A nanobody against an Exiguobacterium permease: chemistry at an acidic, loop-built site

Some binding sites offer a broad greasy pocket. This one, on a protein annotated as a permease from the bacterium Exiguobacterium, does not. It is built mostly from loops, and it sets several acidic side chains beside exposed aromatic rings, a histidine and small polar residues. A binder has to satisfy charge, greasy surface and backbone polar groups, all within a small area.

The binder is a nanobody, a single antibody domain that grips with three loops, CDR1 to CDR3. Every structure and every verdict below is computed; nothing here has been measured. Residues are numbered sequentially along each chain.

Target sequence: MISRFDLDKVIVAGTCAGIDDTYSHLDVIVPHRAVQYDYTVKEVEPLIKQSFIVDIPLAHYGNDFFTGTIATADRAVVMWKDYVELNEHGITIADTEAGAIAYICKKNGVECIIVKGISDFPTDERNTNPVDSNMEQINVYIANTPKVMNKIFDDYLIRFI

Starting nanobody: QVQLVESGGGLVQAGGSLRLSCAASGRDSDRLPIGWFRQAPGKEREIVGAIGGRSGTTYYADSVRGRVTISRDYAQNTVYLQMNSLKPEDTAVYYCAASRTAYVGDLRDPSFANYWGQGTQVTVSS

Structure prediction before any mutation:
Amino acid sequence: MISRFDLDKVIVAGTCAGIDDTYSHLDVIVPHRAVQYDYTVKEVEPLIKQSFIVDIPLAHYGNDFFTGTIATADRAVVMWKDYVELNEHGITIADTEAGAIAYICKKNGVECIIVKGISDFPTDERNTNPVDSNMEQINVYIANTPKVMNKIFDDYLIRFI
Amino acid sequence: QVQLVESGGGLVQAGGSLRLSCAASGRDSDRLPIGWFRQAPGKEREIVGAIGGRSGTTYYADSVRGRVTISRDYAQNTVYLQMNSLKPEDTAVYYCAASRTAYVGDLRDPSFANYWGQGTQVTVSS
């Protein structure tokens, strides 16, 4: 994270996968905590890297928005079994970038606010057709991404600048 | 706006049982985690337990573990706190609270509660 100007604040806006079933598509979440986790390709259980946890104070921005914990990993694919395990560790949304950005901001004394909209959910066990398609999740992601970004810019961004 | 109304408090003998109710209304109220808290005279508000929005996952404080059960009736949009084997130290005002954080474990810190009920008094006589 290198900025070309005097940074008081960085705002990370974008999409995320929903982990907790409290949320619905297009909900906007402003996480109070960002974590990074790593898992190997060969089914090793994900590990939350304790030194990379970032708490994000939000009280002075209000209390009428969803909060939660965002987990960042180097892969965007989240399967049902990963979804359950992550939620058991208190993770409620996931992406591939925000946790790393928040950590760099913390190291540099820069406030980082994360504003994410739910574009898609992982493959759901409630689907009785065992052939779930990555295409279906991708189509939902594509359809929801512009709606998420419009909602963030229209309704949320001003709260944090 | 979420509104919460507690009921079911009262006077009970030590060793007795009591069921508290938290009726929720307002936007999103049926999918928010709900926590039960209590505040004894001269003490800080402390968590008793909590239940997830849709997951049904529960958390119970150690001081009440094994003596309380939290359940949720989605049709009535009501959360119940069943308390058994009551002790005089359970005497307090009991509050329900709802949170816009999805993870029930975050409610161990009352600052994550966004909406509070008015409270209901529970008095346990020795």
């Amino acid at each position: 994270m290198i900025s070309r100007f005097d940074l008081d604040k960085v705002i990370v806006a974008g999409t995320c996968a929903g982990i907790d079933d409290t949320y619905s598509h297009l909900d906007v979440i402003v996480p109070h905590r960002a974590v990074q986790y790593d898992y190997t390709v060969k089914e090793v259980e994900p590990l939350i890297k304790q030194s990379f946890i970032v708490d994000i104070p939000l009280a002075h921005y209000g209390n009428d928005f969803f909060t939660g914990t965002i987990a960042t990993a180097d892969r965007a694919v989240v399967m049902w079994k990963d979804y359950v395990e992550l939620n058991e560790h208190g993770i409620t949304i996931a992406d591939t970038e925000a946790g790393a950005i928040a950590y760099i901001c913390k190291k540099n004394g820069v406030e980082c606010i994360i504003v994410k909209g739910i574009s898609d959910f992982p493959t759901d066990e409630r689907n009785t057709n065992p052939v779930d398609s990555n295409m279906e999740q991708i189509n939902v992601y594509i359809a929801n991404t512009p709606k998420v970004m419009n909602k963030i810019f229209d309704d949320y961004l001003i709260r944090f600048i | 706006q979420v509104q919460l109304v507690e009921s079911g408090g009262g006077l009970v003998q030590a060793g007795g049982s009591l069921r508290l109710s938290c009726a929720a209304s307002g936007r999103d109220s049926d999918r928010l985690p709900i926590g039960w808290f209590r505040q004894a005279p001269g003490k800080e508000r402390e968590i008793v337990g909590a239940i997830g929005g849709r997951s049904g996952t529960t958390y119970y404080a150690d001081s009440v573990r094994g003596r309380v059960t939290i359940s949720r009736d989605y049709a009535q949009n009501t959360v119940y706190l069943q308390m058994n084997s009551l002790k005089p130290e359970d005497t307090a005002v009991y509050y329900c609270a709802a949170s816009r954080t999805a993870y029930v474990g975050d409610l161990r810190d009352p600052s994550f509660a966004n909406y509070w009920g008015q409270g209901t008094q529970v008095t346990v006589s020795s």

In the starting model, the binder's Arg31 in CDR1 pairs with the target's Asp27 and lies against Phe66. The rest of the grip is mostly CDR3: Arg100 covers Asp64, Phe65 and Phe66, Ala102 sits among Asp20, Thr22, Tyr23 and Thr92, and Tyr103 rests on Gly90. This design is the first reference, and each step changes the best design so far.

Is p.Asp106Gln, in CDR3, an upgrade? No, the prediction calls it more of a sidegrade, and the reference stays. Asp106 hydrogen-bonds to the target's His32 and forms a salt bridge with its Arg33. Neutral Gln106 cannot keep that salt bridge and only grazes His32. New contacts from the binder's Arg54 to Thr22 and Ser24 may make up the difference.

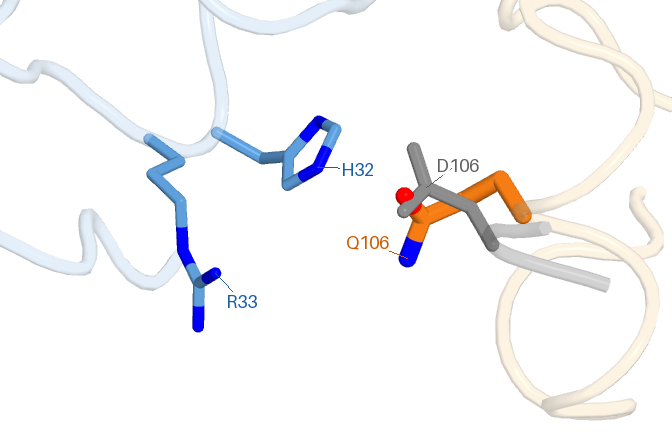
p.Asp106Gln beside the target's His32 and Arg33, with the old side chain in gray, the new one in orange and target residues in blue. Only one of the repeated predictions is pictured each time, with dashes for its possible hydrogen bonds; the text goes by what most predictions agree on, which may be fewer bonds.

Could p.Arg31Glu, in CDR1, give the binder a tighter hold on the target? No, a far looser hold is predicted, and the reference stays. Arg31 hydrogen-bonds to Ser24, pairs with Asp27 and covers Phe66. The model finds no reliable placement for the variant, so its contacts cannot be read. The likely problem is charge: glutamate would face Asp27 as one acid against another.

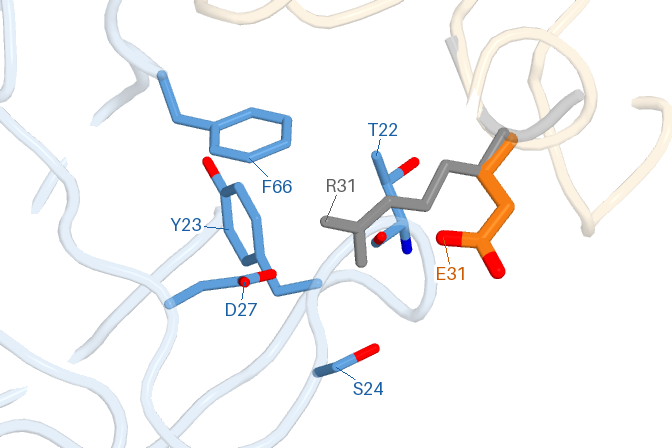
p.Arg31Glu, laid onto the earlier design's pose, near the target's Thr22, Tyr23, Ser24, Asp27 and Phe66.

Does the variant carrying p.Thr101Val and p.Ala102Gly, neighbors in CDR3, bind the target less well than the reference? No, it is predicted to bind about as well, so neither substitution is kept. Val101 still rests on Thr67, while Gly102, with no side chain to offer, makes only faint contacts. Leu32 now reaches Phe66 and the backbone of Ser55 bonds to Asp21, which may compensate.

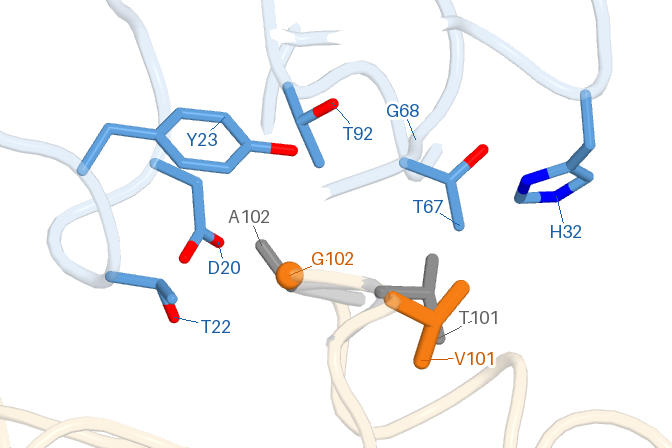
p.Thr101Val and p.Ala102Gly near the target's Asp20, Thr22, Tyr23, His32, Thr67, Gly68 and Thr92.

Would you be so kind as to tell me whether the p.Ala102Val variant binds the target more tightly or more loosely than the reference does? More tightly, according to the prediction, and Val102 joins the reference. Ala102 already touches Asp20, Thr22, Tyr23 and Thr92; the larger valine keeps all four and adds Phe66. Some contacts elsewhere disappear, including Arg31's bond to Ser24, but the extra greasy surface probably outweighs them.

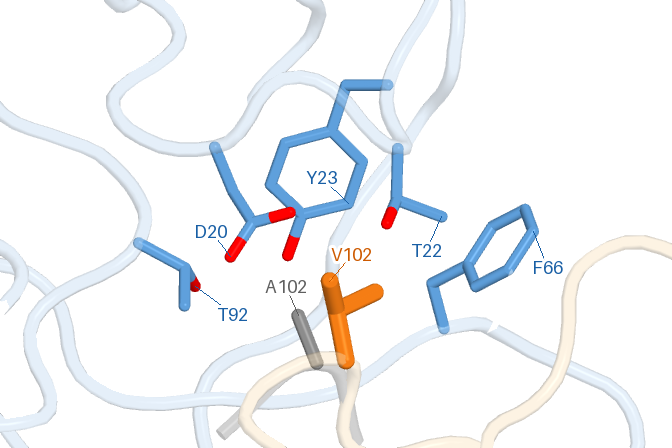
p.Ala102Val among the target's Asp20, Thr22, Tyr23, Phe66 and Thr92.

Classify the effect on binding of p.Arg27Tyr, in CDR1, together with p.Val102Thr, in CDR3. Strongly decreased, in the prediction, and the reference stays. Arg27 forms a salt bridge with the target's Asp64, which tyrosine cannot replace. Thr102 is close to valine in size but more polar, so it may suit the contact with Phe66 less well. No dependable pose emerges, and the pair cannot be untangled.

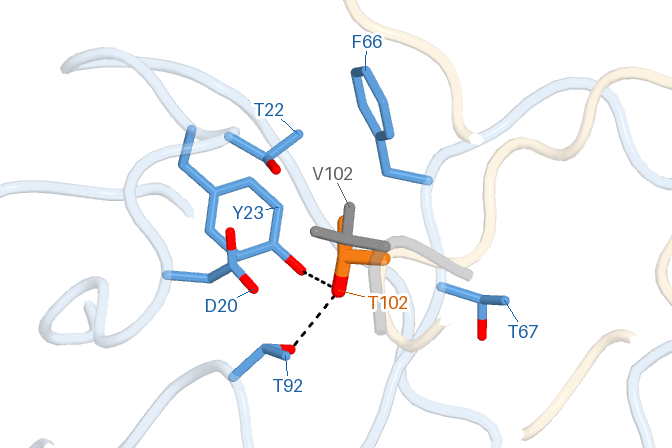
p.Val102Thr near the target's Asp20, Thr22, Tyr23, Phe66, Thr67 and Thr92.

Is p.Arg100Lys, in CDR3, an upgrade? No, it is predicted to be a clear downgrade, and the reference keeps Arg100. Lysine holds the salt bridge with Asp64 and still covers Phe65, but it loses arginine's hydrogen bond to the backbone of Asn63. The positive charge alone therefore seems insufficient; arginine's larger, flatter head group has more ways to bond.

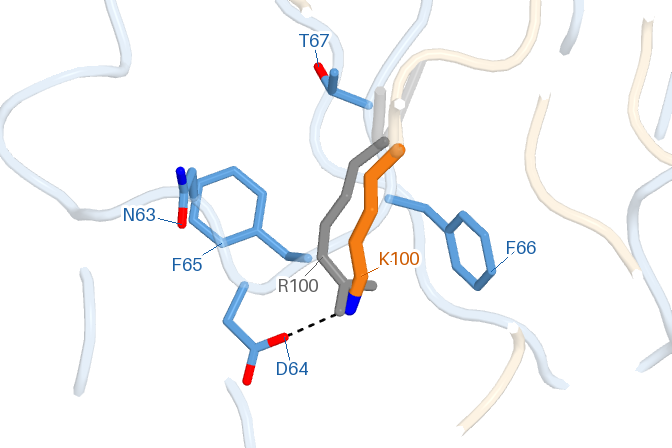
p.Arg100Lys near the target's Asn63, Asp64, Phe65, Phe66 and Thr67.

Could p.Gly53Asp, in CDR2, and p.Tyr103Glu, in CDR3, together give the binder a tighter hold? No, the predicted hold is far looser, and neither is kept. Gly53 just brushes Thr22, and Tyr103 rests on Gly90. Both substitutions bring negative charge to a site that already includes Asp20 and Glu88, so repulsion is a reasonable suspect. The model gives no trustworthy pose, and the two effects cannot be separated.

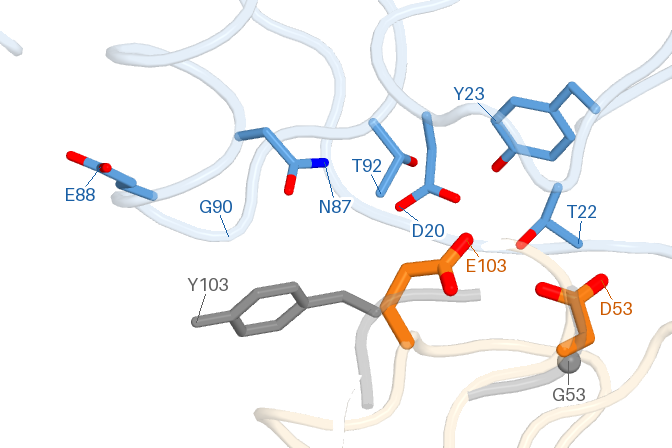
p.Gly53Asp and p.Tyr103Glu, laid onto the earlier design's pose, near the target's Asp20, Thr22, Tyr23, Asn87, Glu88, Gly90 and Thr92.

Does the variant with p.Leu32Met, in CDR1, and p.Phe112Leu, in CDR3, bind the target less well than the reference? No, it is predicted to bind better, and both substitutions are carried forward. The contacts hardly explain why. Met32 loses Leu32's touch on Phe66, and Leu112 rests on His32 just as Phe112 did. Arg31 gains contact with Thr22, while Arg54 loses its bond to Ser24. Credit belongs to the pair.

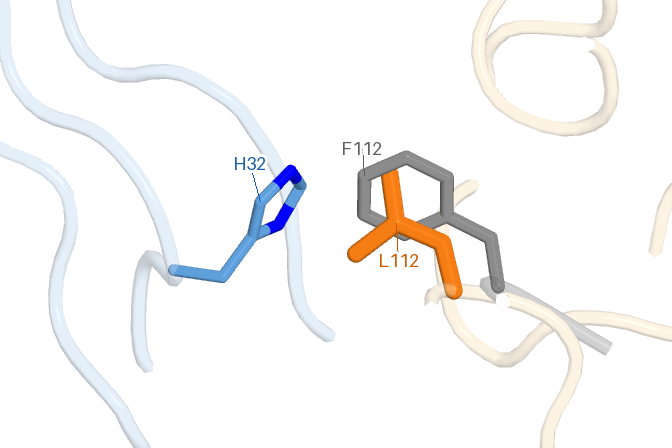
p.Phe112Leu beside the target's His32.

Would you kindly say whether the variant with p.Arg31Leu and p.Arg100Ile binds more tightly or more loosely than the reference? More loosely, by prediction, and both arginines stay. Leu31 still covers Phe66 but gives up the salt bridge with Asp27; Ile100 still lies on Phe65 but gives up the one with Asp64. Greasy contact probably cannot repay two lost charge pairs, though the step does not show which loss matters more.

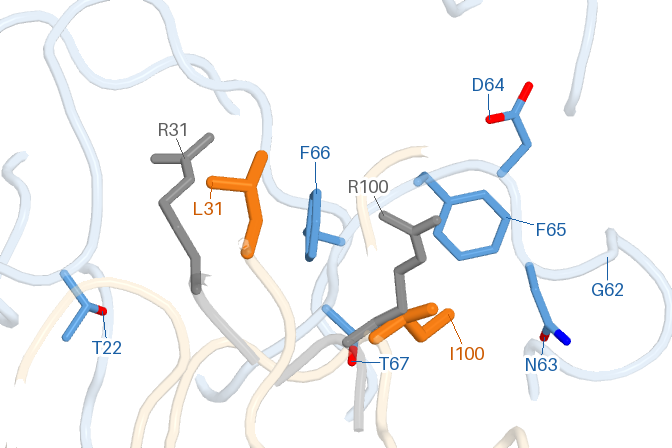
p.Arg31Leu and p.Arg100Ile near the target's Thr22, Gly62, Asn63, Asp64, Phe65, Phe66 and Thr67.

Classify the effect of p.Thr101Gln, in CDR3, on binding to the target. Sharply decreased, in the prediction, so Thr101 remains. In the reference, this residue's backbone hydrogen-bonds to Thr67. The variant yields no reliable pose, leaving the cause uncertain, but glutamine's longer side chain may simply fit poorly here.

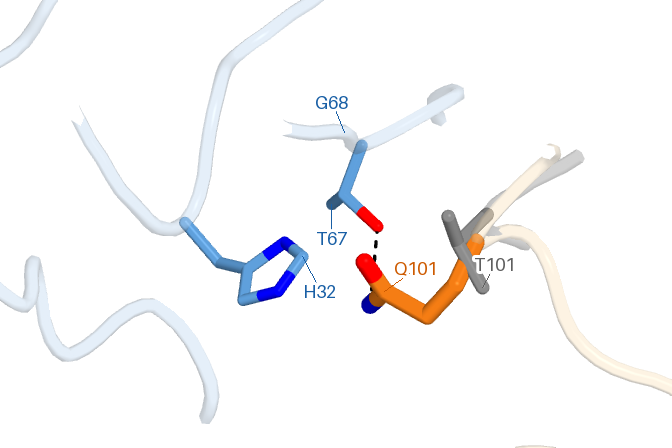
p.Thr101Gln near the target's His32, Thr67 and Gly68.

Is the combination of p.Asp28Glu, in CDR1, and p.Tyr103Asp, in CDR3, an upgrade? No, it is predicted to be a severe downgrade, and the reference is unchanged. Asp28 touches Phe66, and glutamate keeps its charge while adding length. Tyr103Asp is the more drastic change, swapping an aromatic ring on Gly90 for a small acid not far from Glu88. That makes it the likelier culprit, but the model offers no dependable pose and the pair was not split.

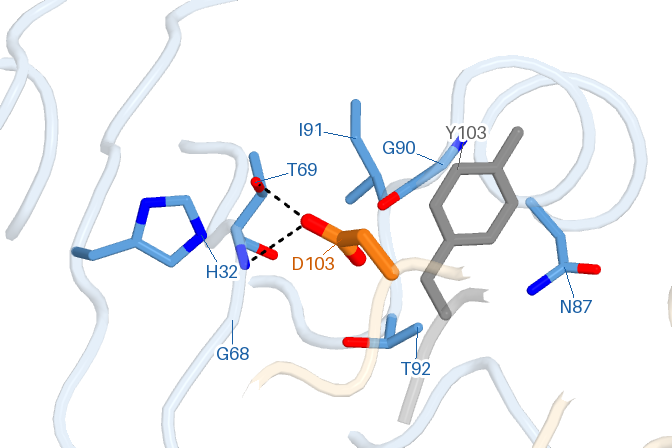
p.Tyr103Asp near the target's His32, Gly68, Thr69, Asn87, Gly90, Ile91 and Thr92.

Could p.Thr101Asp give the binder a tighter hold on the target? Yes, a tighter hold is predicted, and Asp101 enters the reference. The backbone bond to Thr67 is no longer seen, but Asp101 hydrogen-bonds to His32 and lies against Thr67 and Gly68. A short acid probably suits this spot because it can reach the histidine without glutamine's extra length.

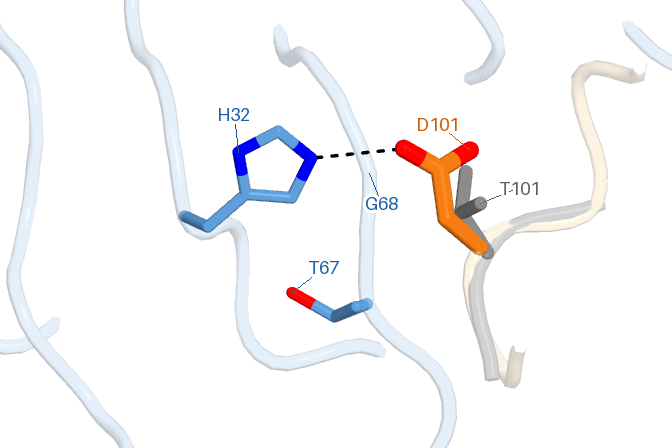
p.Thr101Asp near the target's His32, Thr67 and Gly68.

Does the p.Arg31Leu variant, now without any change at Arg100, bind the target less well than the reference? Yes, far less well, in the prediction, and Arg31 stays. Arg31 bonds to the backbone of Thr22, pairs with Asp27 and covers Thr22 and Phe66. Leucine can offer only the greasy part of that, and no reliable pose results. Losing the charge is the plainest explanation.

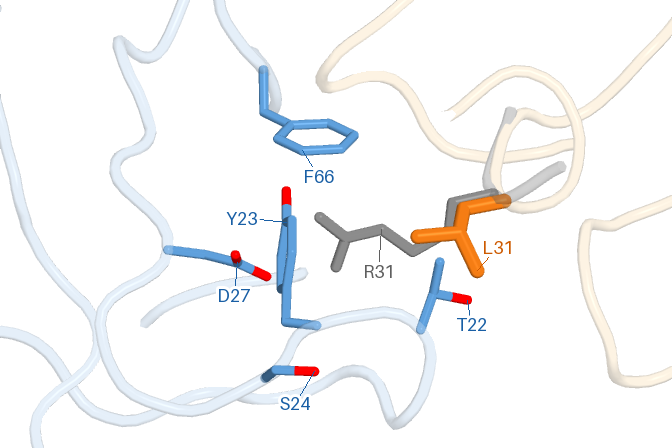
p.Arg31Leu, laid onto the earlier design's pose, near the target's Thr22, Tyr23, Ser24, Asp27 and Phe66.

Would you be so kind as to tell me whether the p.Tyr103Phe variant binds more tightly or more loosely than the reference? Far more loosely, the prediction says, and Tyr103 stays. Phe103 still rests on Gly90, and the only chemical difference is a missing hydroxyl group. That polar group may matter in these surroundings, but the listed contacts show no bond from it, and Arg31's lost touch on Thr22 hardly accounts for so large a drop.

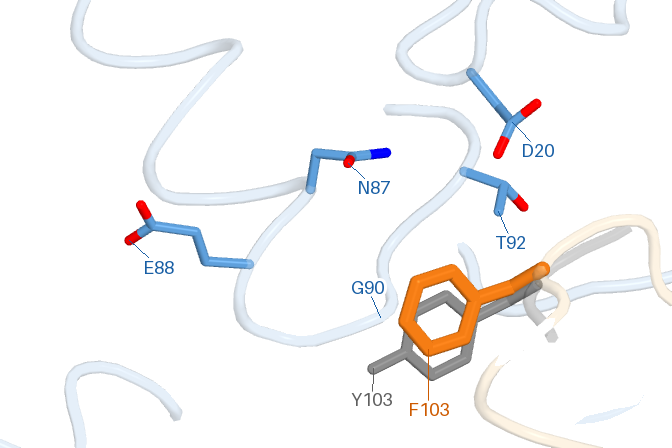
p.Tyr103Phe near the target's Asp20, Asn87, Glu88, Gly90 and Thr92.

Classify the effect of p.Ile34Met, in CDR1, on binding to the target. Essentially unchanged, in the prediction, and Ile34 is retained. Neither side chain makes steady contact with the target, and both are uncharged and greasy, so a small effect is unsurprising.

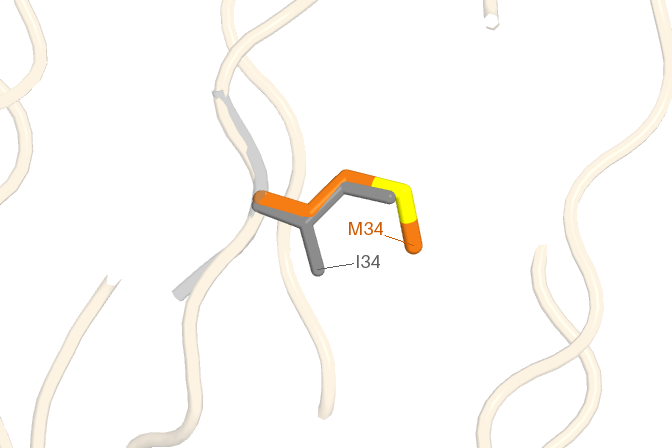
p.Ile34Met in the binder, with no target residue close enough to be drawn.

The best design overall is therefore the reference that carries p.Leu32Met, p.Thr101Asp, p.Ala102Val and p.Phe112Leu. It is predicted to bind far better than the starting nanobody.

Best design: QVQLVESGGGLVQAGGSLRLSCAASGRDSDRMPIGWFRQAPGKEREIVGAIGGRSGTTYYADSVRGRVTISRDYAQNTVYLQMNSLKPEDTAVYYCAASRDVYVGDLRDPSLANYWGQGTQVTVSS

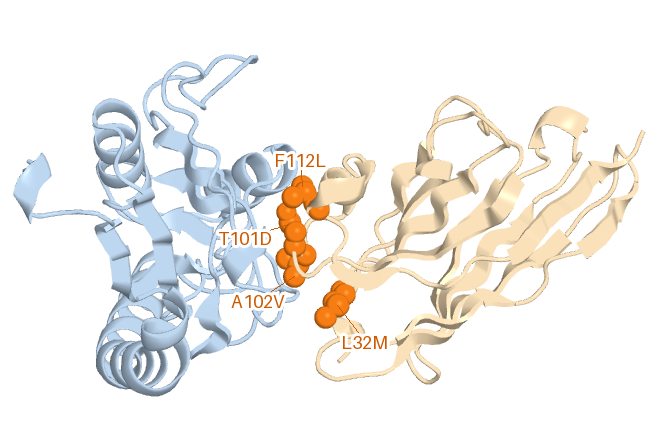
The whole complex, with the target in pale blue, the binder in pale orange and the side chains that differ from the start as orange spheres.

What does this target want from a binder? The predictions favor arginine at 31, where it meets Asp27, Thr22 and Phe66; glutamate and leucine both fare far worse there. They favor arginine at 100 too, since lysine loses ground even with its charge intact. Arg27 pairs with Asp64 and looks worth keeping, though it was changed only alongside Val102.

Position 102 rewards a compact greasy side chain, with valine ahead of alanine. Position 101 favors a short acid that can reach His32, and glutamine is best avoided. Position 103 favors tyrosine: phenylalanine alone is costly, and the acidic versions failed too, though always with a second change. Leucine at 112 comes recommended only together with Met32, while 106 tolerates a neutral side chain.

The broader lesson is to place charge by its neighbors. Arginine belongs beside this site's acids, an acid can pay off beside His32, and added negative charge elsewhere deserves suspicion.